Interviewer: The target is a DUF3558 domain-containing protein from Streptomyces, and the binder is a 68-residue minibinder. Here are the two chains.

Target sequence: MIVRTNRLGAALIALSFAATCAGCSGSDRGYSVPTSVCGFPAPKSAVGPLLPNGDKVREVPGGSDSGGTSRGCDVLVDQKRAFSVTVSKVKKFYDPMSELESFKFTDRAEMTRLGFEGAGAVGDKSSMVSAKCGVDGAPYVNVDVTVNRDVDSDTSKRRKDLERFTREYTTGVLKNLGCA

Starting binder sequence: MKEELKKMSILELLEVMHDLKDELPNFGFTNDVVFPIMNKYREMDEPELKEILIEFIEELAEKVEEEQ

Interviewer: How does the starting design sit on the target?

Designer: Not in any way we can rely on. The model can't place it with confidence, so there are no trustworthy contacts to describe yet. Everything we discuss, structures and binding effects alike, is computed; nothing has been measured.

Interviewer: The first mutation is E15K, on helix 2. What does it change?

Designer: It swaps a negative side chain for a longer, positive one. With no reliable starting pose, we can't say what E15 touches. Computed binding goes up, and E15K becomes the incumbent. K15 now lies against the target's F103 and hydrogen-bonds to the backbone of its F105. Probably lysine's long chain suits the aromatic ring while its charged end finds a polar partner.

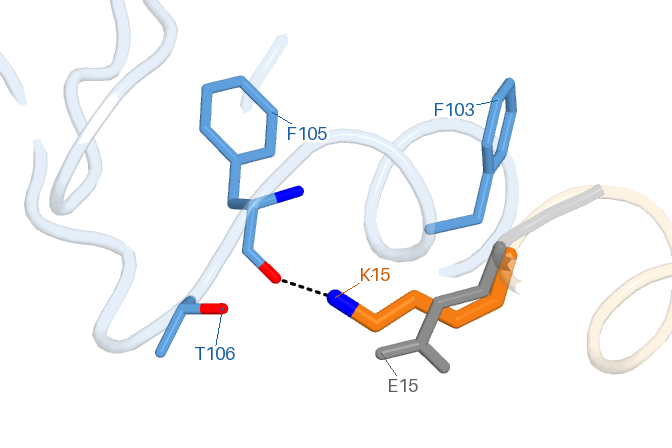
E15K beside the target's F103, F105 and T106, with the old side chain in gray, the new one in orange and target residues in blue. The close-ups each come from a single predicted structure, whose polar contacts are dashed; a bond that most other predictions lack is treated as absent in the text.

Interviewer: Next come L24I, on helix 2, and R42M, in the loop after helix 3.

Designer: L24 only grazes the target's R81. R42 does more: it rests on the target's Y94 and L100 and forms a salt bridge with its E101, though the target's K104, also positive, is close by. The pair brings a large predicted loss, and the incumbent stays. Neither new residue has a reliable placement. Methionine can't form a salt bridge, which may contribute, but this step can't separate the two mutations.

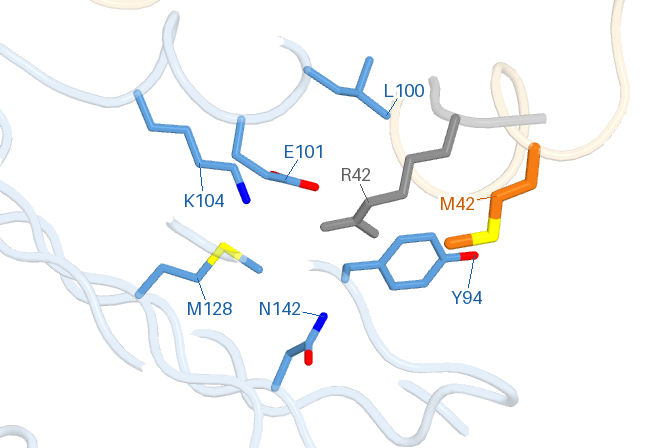
R42M laid onto the earlier design's pose, near the target's Y94, L100, E101 and K104.

Interviewer: Then N31Q alone, on helix 3?

Designer: N31 packs against the target's G62. Lengthening it by one carbon leaves computed binding about where it was, so the incumbent is kept. Q31 has no steady contact with the target, but the binder's F35 now packs on the target's D65 and its Y41 on the target's E101. Those gains may offset what is lost at G62.

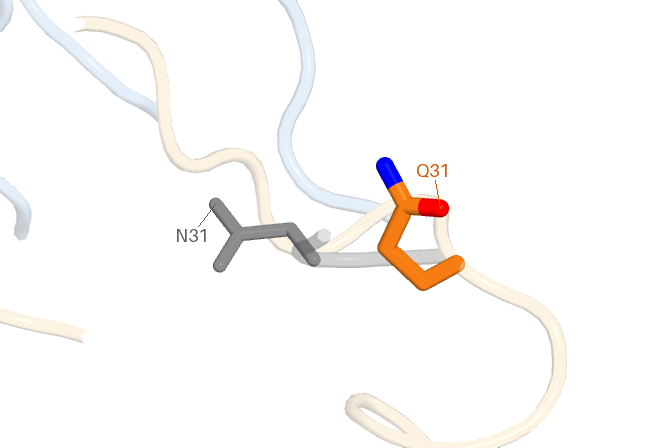
N31Q, with the old binder laid onto the new pose; no target residue is close enough to be drawn.

Interviewer: Position 31 again, now N31L, together with H18W on helix 2.

Designer: N31 sits on the target's G62, and H18 on its F103 and K104. This step is a predicted gain, and both mutations carry forward. Oddly, W18 and L31 touch the same target residues as before, while the binder's F35 and N39 lose contacts. The contact list doesn't explain the gain; larger, greasier side chains burying more surface is a reasonable guess, with the credit shared.

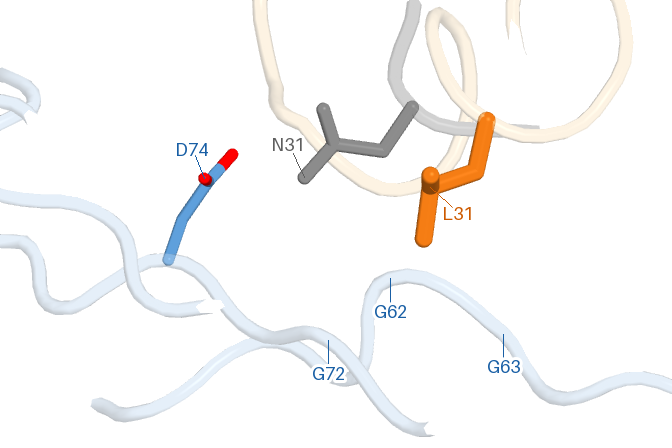
N31L near the target's G62, G63, G72 and D74.

Interviewer: What about L11Q and F27L, both on helix 2?

Designer: L11 packs on the target's E99. F27 packs on the target's G72, D74 and S84, and its backbone hydrogen-bonds to D74. Computed binding hardly moves, so the incumbent stands. Q11 makes only light touches around the target's E99 to F103, and L27 shifts to its L76. N39 of the binder regains a hydrogen bond to the target's S70, which may help balance the account.

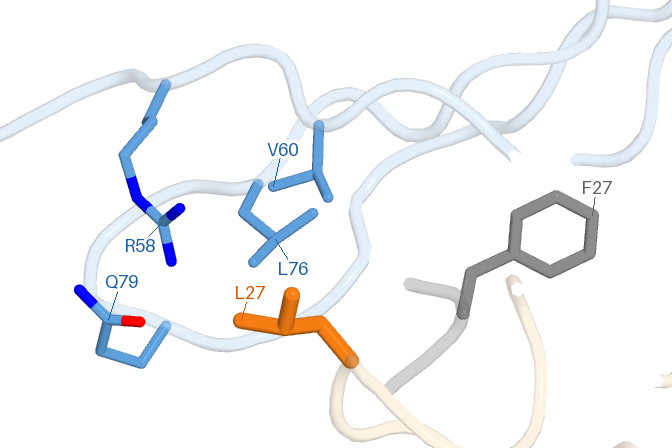
F27L, with the old binder laid onto the new pose, near the target's R58, V60, L76 and Q79.

Interviewer: Now N26S on helix 2 with Y41L in the loop.

Designer: N26 barely reaches the target's D74. Y41 is busier, packing on the target's L100, E101 and F103 and hydrogen-bonding to E101 and K104. Computed binding goes down sharply, and neither mutation is kept. S26 gains a hydrogen bond to D74, but L41 has no steady contact and the whole pose shifts. Leucine lacks both the ring and the hydroxyl, a likely part of the trouble, though the mutations came together.

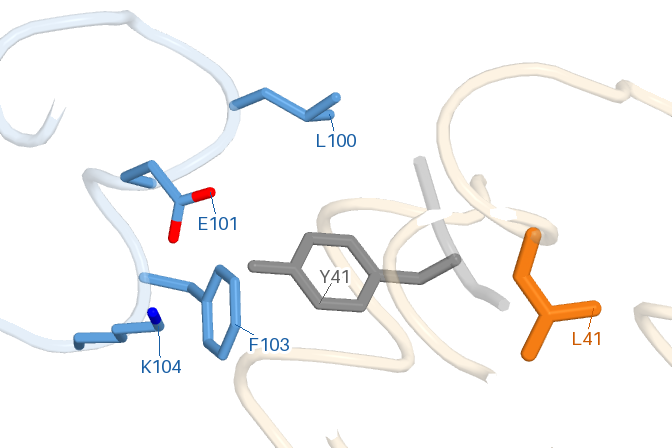
Y41L near the target's L100, E101, F103 and K104.

Interviewer: And W18D with F27K?

Designer: W18 packs on the target's F103 and K104; F27 has the contacts I gave earlier, at G72, D74 and S84. The result is a predicted loss, so the incumbent remains. D18 still touches F103 and gains a salt bridge with the target's K125, while K27 makes only loose contacts. The pose moves, and K15 comes off F103. One new salt bridge apparently doesn't repay two lost aromatic rings, but we can't apportion the loss.

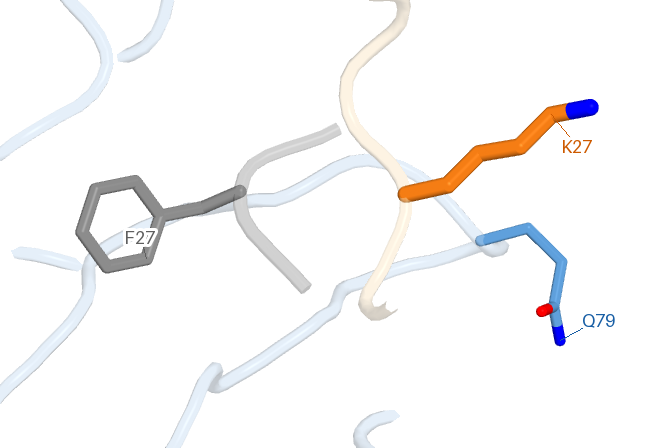
F27K, with the old binder laid onto the new pose, near the target's Q79.

Interviewer: R42F is tested by itself. What is at stake there?

Designer: R42's packing on the target's Y94 and L100, and its salt bridge with E101. Replacing it costs a great deal of computed binding, and the incumbent holds. F42 still packs on Y94 and L100, but the salt bridge is gone, the pose shifts, and the binder's K15 and Y41 both lose the target's F103. Greasy contact alone seems not to replace the positive charge.

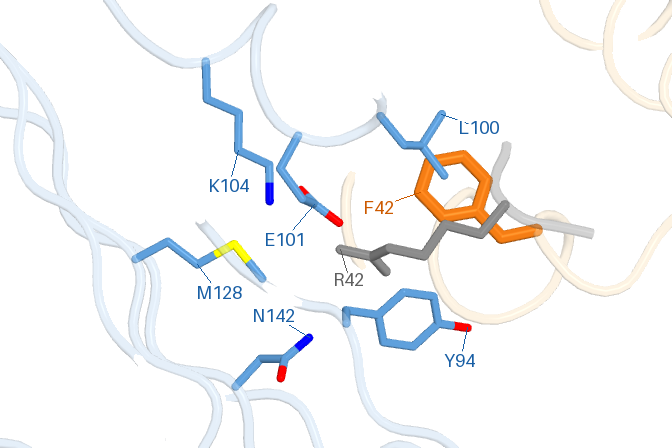
R42F near the target's Y94, L100, E101 and K104.

Interviewer: Back to 26 and 41, with N26D and Y41H.

Designer: N26 still only grazes the target's D74, and Y41 still holds L100, E101, F103 and K104. It's a predicted loss, and the incumbent is unchanged. H41 keeps its packing on L100 and F103 and hydrogen-bonds to L100's backbone, but its links to E101 and K104 disappear. D26 just brushes the target's L76 and Q79. Histidine's smaller ring may be a partial stand-in for tyrosine, though D26 could matter too.

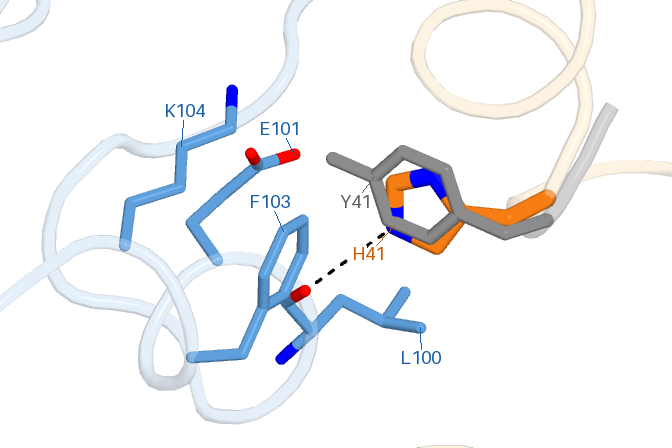
Y41H near the target's L100, E101, F103 and K104.

Interviewer: L14V and W18V both trim helix 2. What do the originals touch?

Designer: L14 packs on the target's F103, and W18 on F103 and K104. Computed binding falls steeply, and the incumbent stays. Neither valine can be placed with confidence. The likely reason is size: two smaller side chains leave less to cover F103. Which one matters more isn't shown.

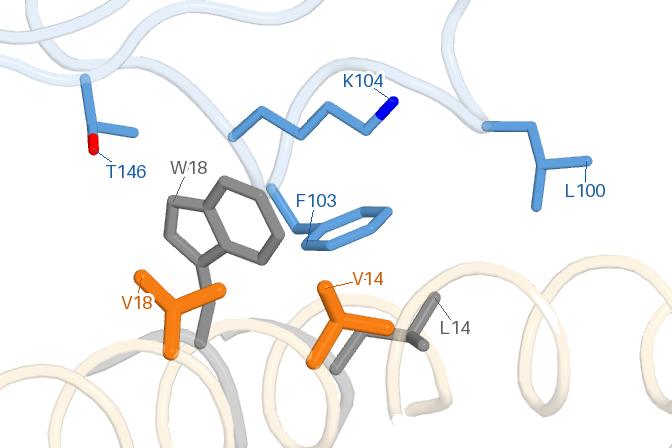
L14V and W18V laid onto the earlier design's pose, near the target's L100, F103, K104 and T146.

Interviewer: F27M with N39R, then.

Designer: F27 packs on the target's G72, D74 and S84, with a backbone hydrogen bond to D74, while N39, on helix 3, has no steady contact. This is another step down in computed binding, and it isn't adopted. R39 does form a salt bridge with the target's D65, and M27 packs on its D74, L76 and R81. But the pose shifts, bringing the binder's K21 near the target's R81, and two positive charges repel. That may be part of the cost.

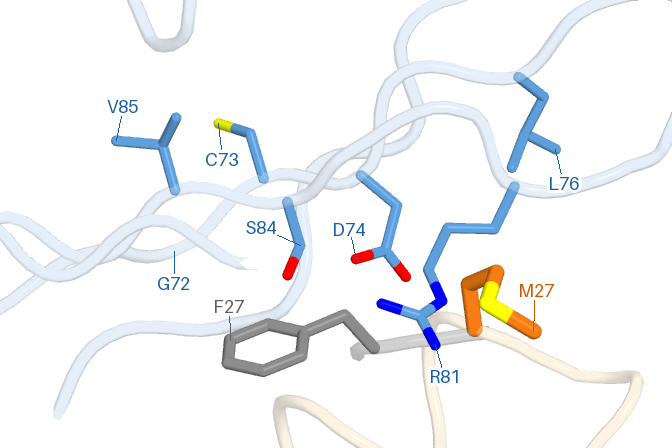
F27M near the target's G72, D74, L76 and R81.

Interviewer: F35A on helix 3 and R42K in the loop?

Designer: F35 lightly touches the target's D65 and S70; R42 has its usual packing and its salt bridge with E101. Together the mutations give a predicted loss, so the incumbent stays. K42 keeps the packing on Y94 and L100 and the salt bridge, while A35 just brushes S70. The pose shifts as well. These contacts don't say which change is to blame.

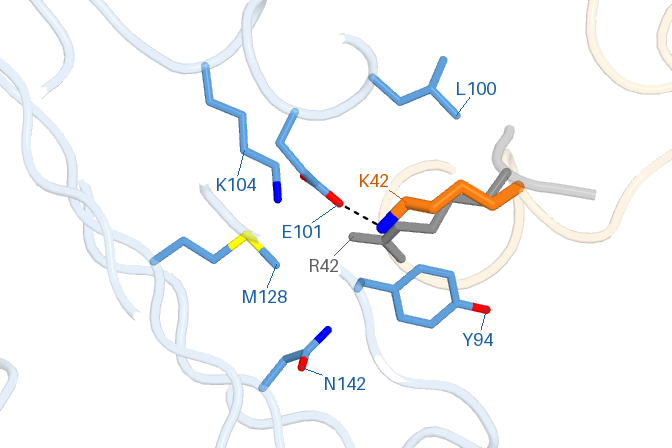
R42K near the target's Y94, L100, E101 and K104.

Interviewer: P25I, on helix 2, comes with F29Y, in the loop after it.

Designer: P25 barely meets the target's R81, and F29 has no steady contact. Computed binding goes up, and the pair joins the incumbent. I25 now packs on R81; Y29 still touches nothing steadily. In the shifted pose, the binder's W18 reaches the target's T146, T30 packs on D74, and L31's backbone hydrogen-bonds to D74. A fuller side chain against R81 may help, but Y29 can't be ruled out.

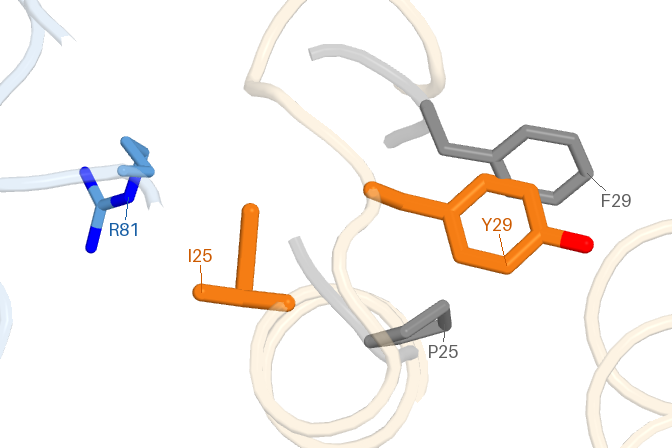
P25I and F29Y, with the old binder laid onto the new pose, near the target's R81.

Interviewer: Position 25 changes again, I25H, alongside L11I.

Designer: I25 packs on the target's R81, and L11 on its E99 and L100. Here is a predicted gain, and both mutations are carried forward. H25 keeps the packing and adds a hydrogen bond to R81; I11 holds the same two residues as L11. A polar ring suits an arginine neighbor, so H25 is a plausible contributor, though not an isolated one.

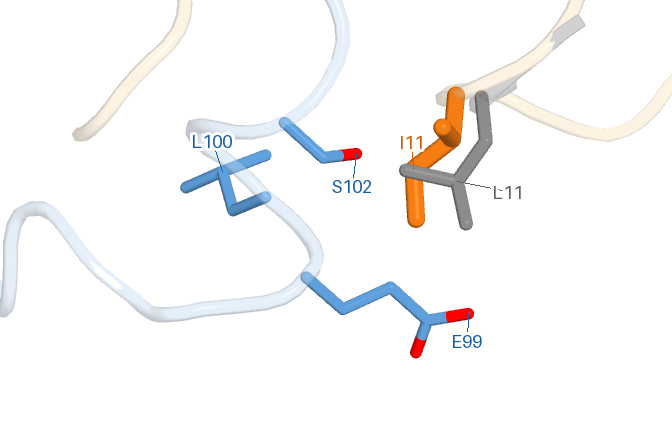
L11I near the target's E99, L100 and S102.

Interviewer: F35Q, by itself this time?

Designer: F35 now packs on the target's G63, S64, S70 and R71. Even so, computed binding is essentially level, and the incumbent is retained. Q35 keeps only G63. The contacts would suggest a cost, and the predictions don't show one; perhaps the phenyl ring gains little among such polar neighbors.

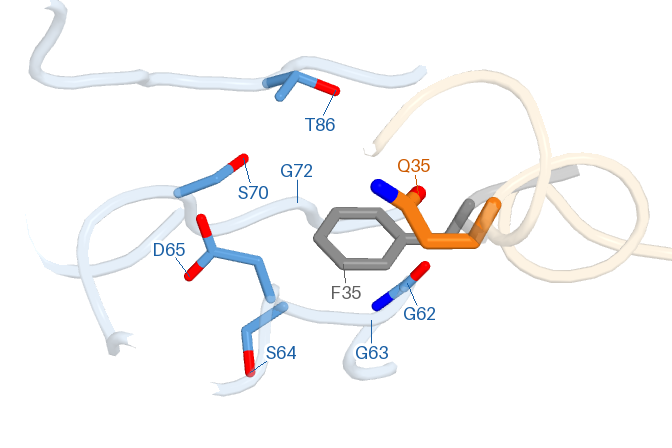
F35Q near the target's G63, S64, D65 and S70.

Interviewer: D32Y, at the start of helix 3?

Designer: D32 packs on the target's G62, and the two residues' backbones hydrogen-bond. The mutation brings a large predicted loss, leaving the incumbent in place. Y32 still packs on G62 and hydrogen-bonds to the backbone of the target's P61, but the pose shifts: I11 loses E99, and H25 loses R81. Tyrosine's bulk is probably too much for this close contact.

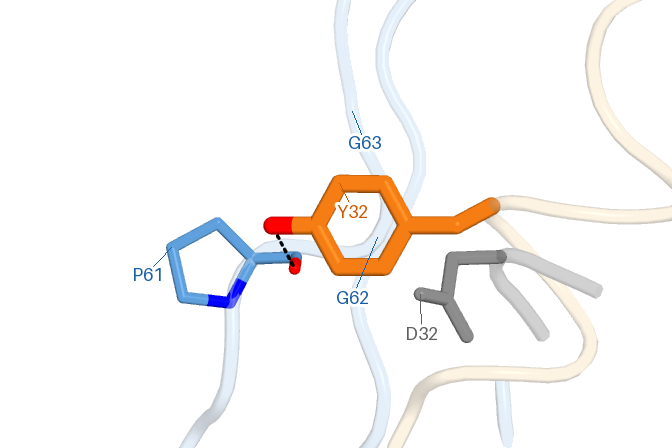
D32Y near the target's P61, G62 and G63.

Interviewer: And D32G, paired with D22M on helix 2?

Designer: D32 has that same link to G62, and D22 forms a salt bridge with the target's K125. Computed binding goes down, and the incumbent survives. G32 keeps the backbone hydrogen bond but loses the packing; M22 packs on K125 without the salt bridge. Losing a negative charge opposite a lysine is a likely cost, but the step doesn't isolate it.

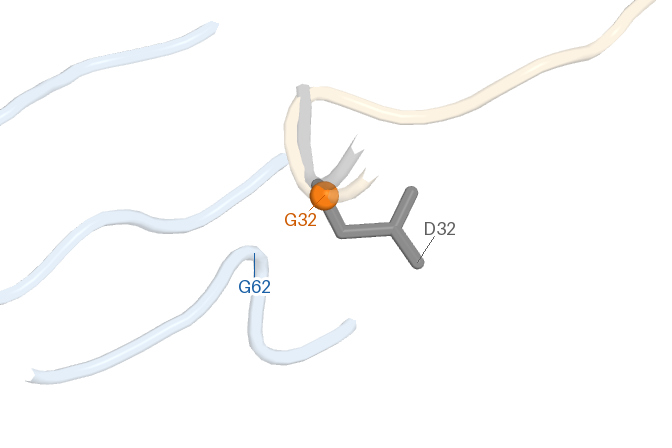
D32G near the target's G62.

Interviewer: So which design ends up on top?

Designer: The one from the L11I and I25H step. Relative to the start, it carries E15K, H18W, N31L, P25H, F29Y and L11I. Its computed binding is far better than the starting design's, and its predicted pose is now confident.

Final binder sequence: MKEELKKMSIIELLKVMWDLKDELHNFGYTLDVVFPIMNKYREMDEPELKEILIEFIEELAEKVEEEQ

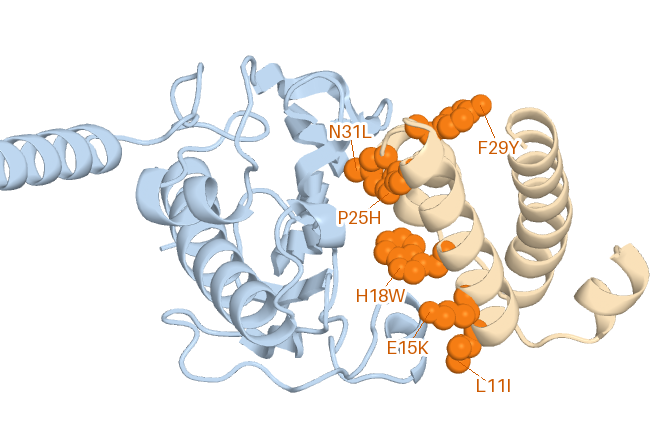
The whole final complex, with the target in pale blue, the binder in pale orange, and side chains that differ from the start as orange spheres.

Interviewer: What does this target want from a binder?

Designer: The predictions favor a greasy, aromatic cover over the target's F103, from L14, W18, M38 and Y41, with K15 lying alongside. K15 is a gain on its own; trimming 14 and 18 together is costly. Position 41 favors tyrosine, which packs and hydrogen-bonds at once, though both replacements came with changes at 26.

Position 42 favors arginine, facing the target's E101. Phenylalanine alone is a large predicted loss, so avoid giving up that charge; lysine is unresolved, since it was tested only with F35A. D22 opposite K125 looks worth keeping, with similar doubt.

Around the target's G62, favor leucine at 31 and a small residue at 32: aspartate does best, and tyrosine is to be avoided. Near R81, histidine at 25 is the best seen, always in company. Position 35 tolerates glutamine. And don't chase single contacts: several mutations gain a salt bridge or hydrogen bond while the design as a whole is predicted to bind less well.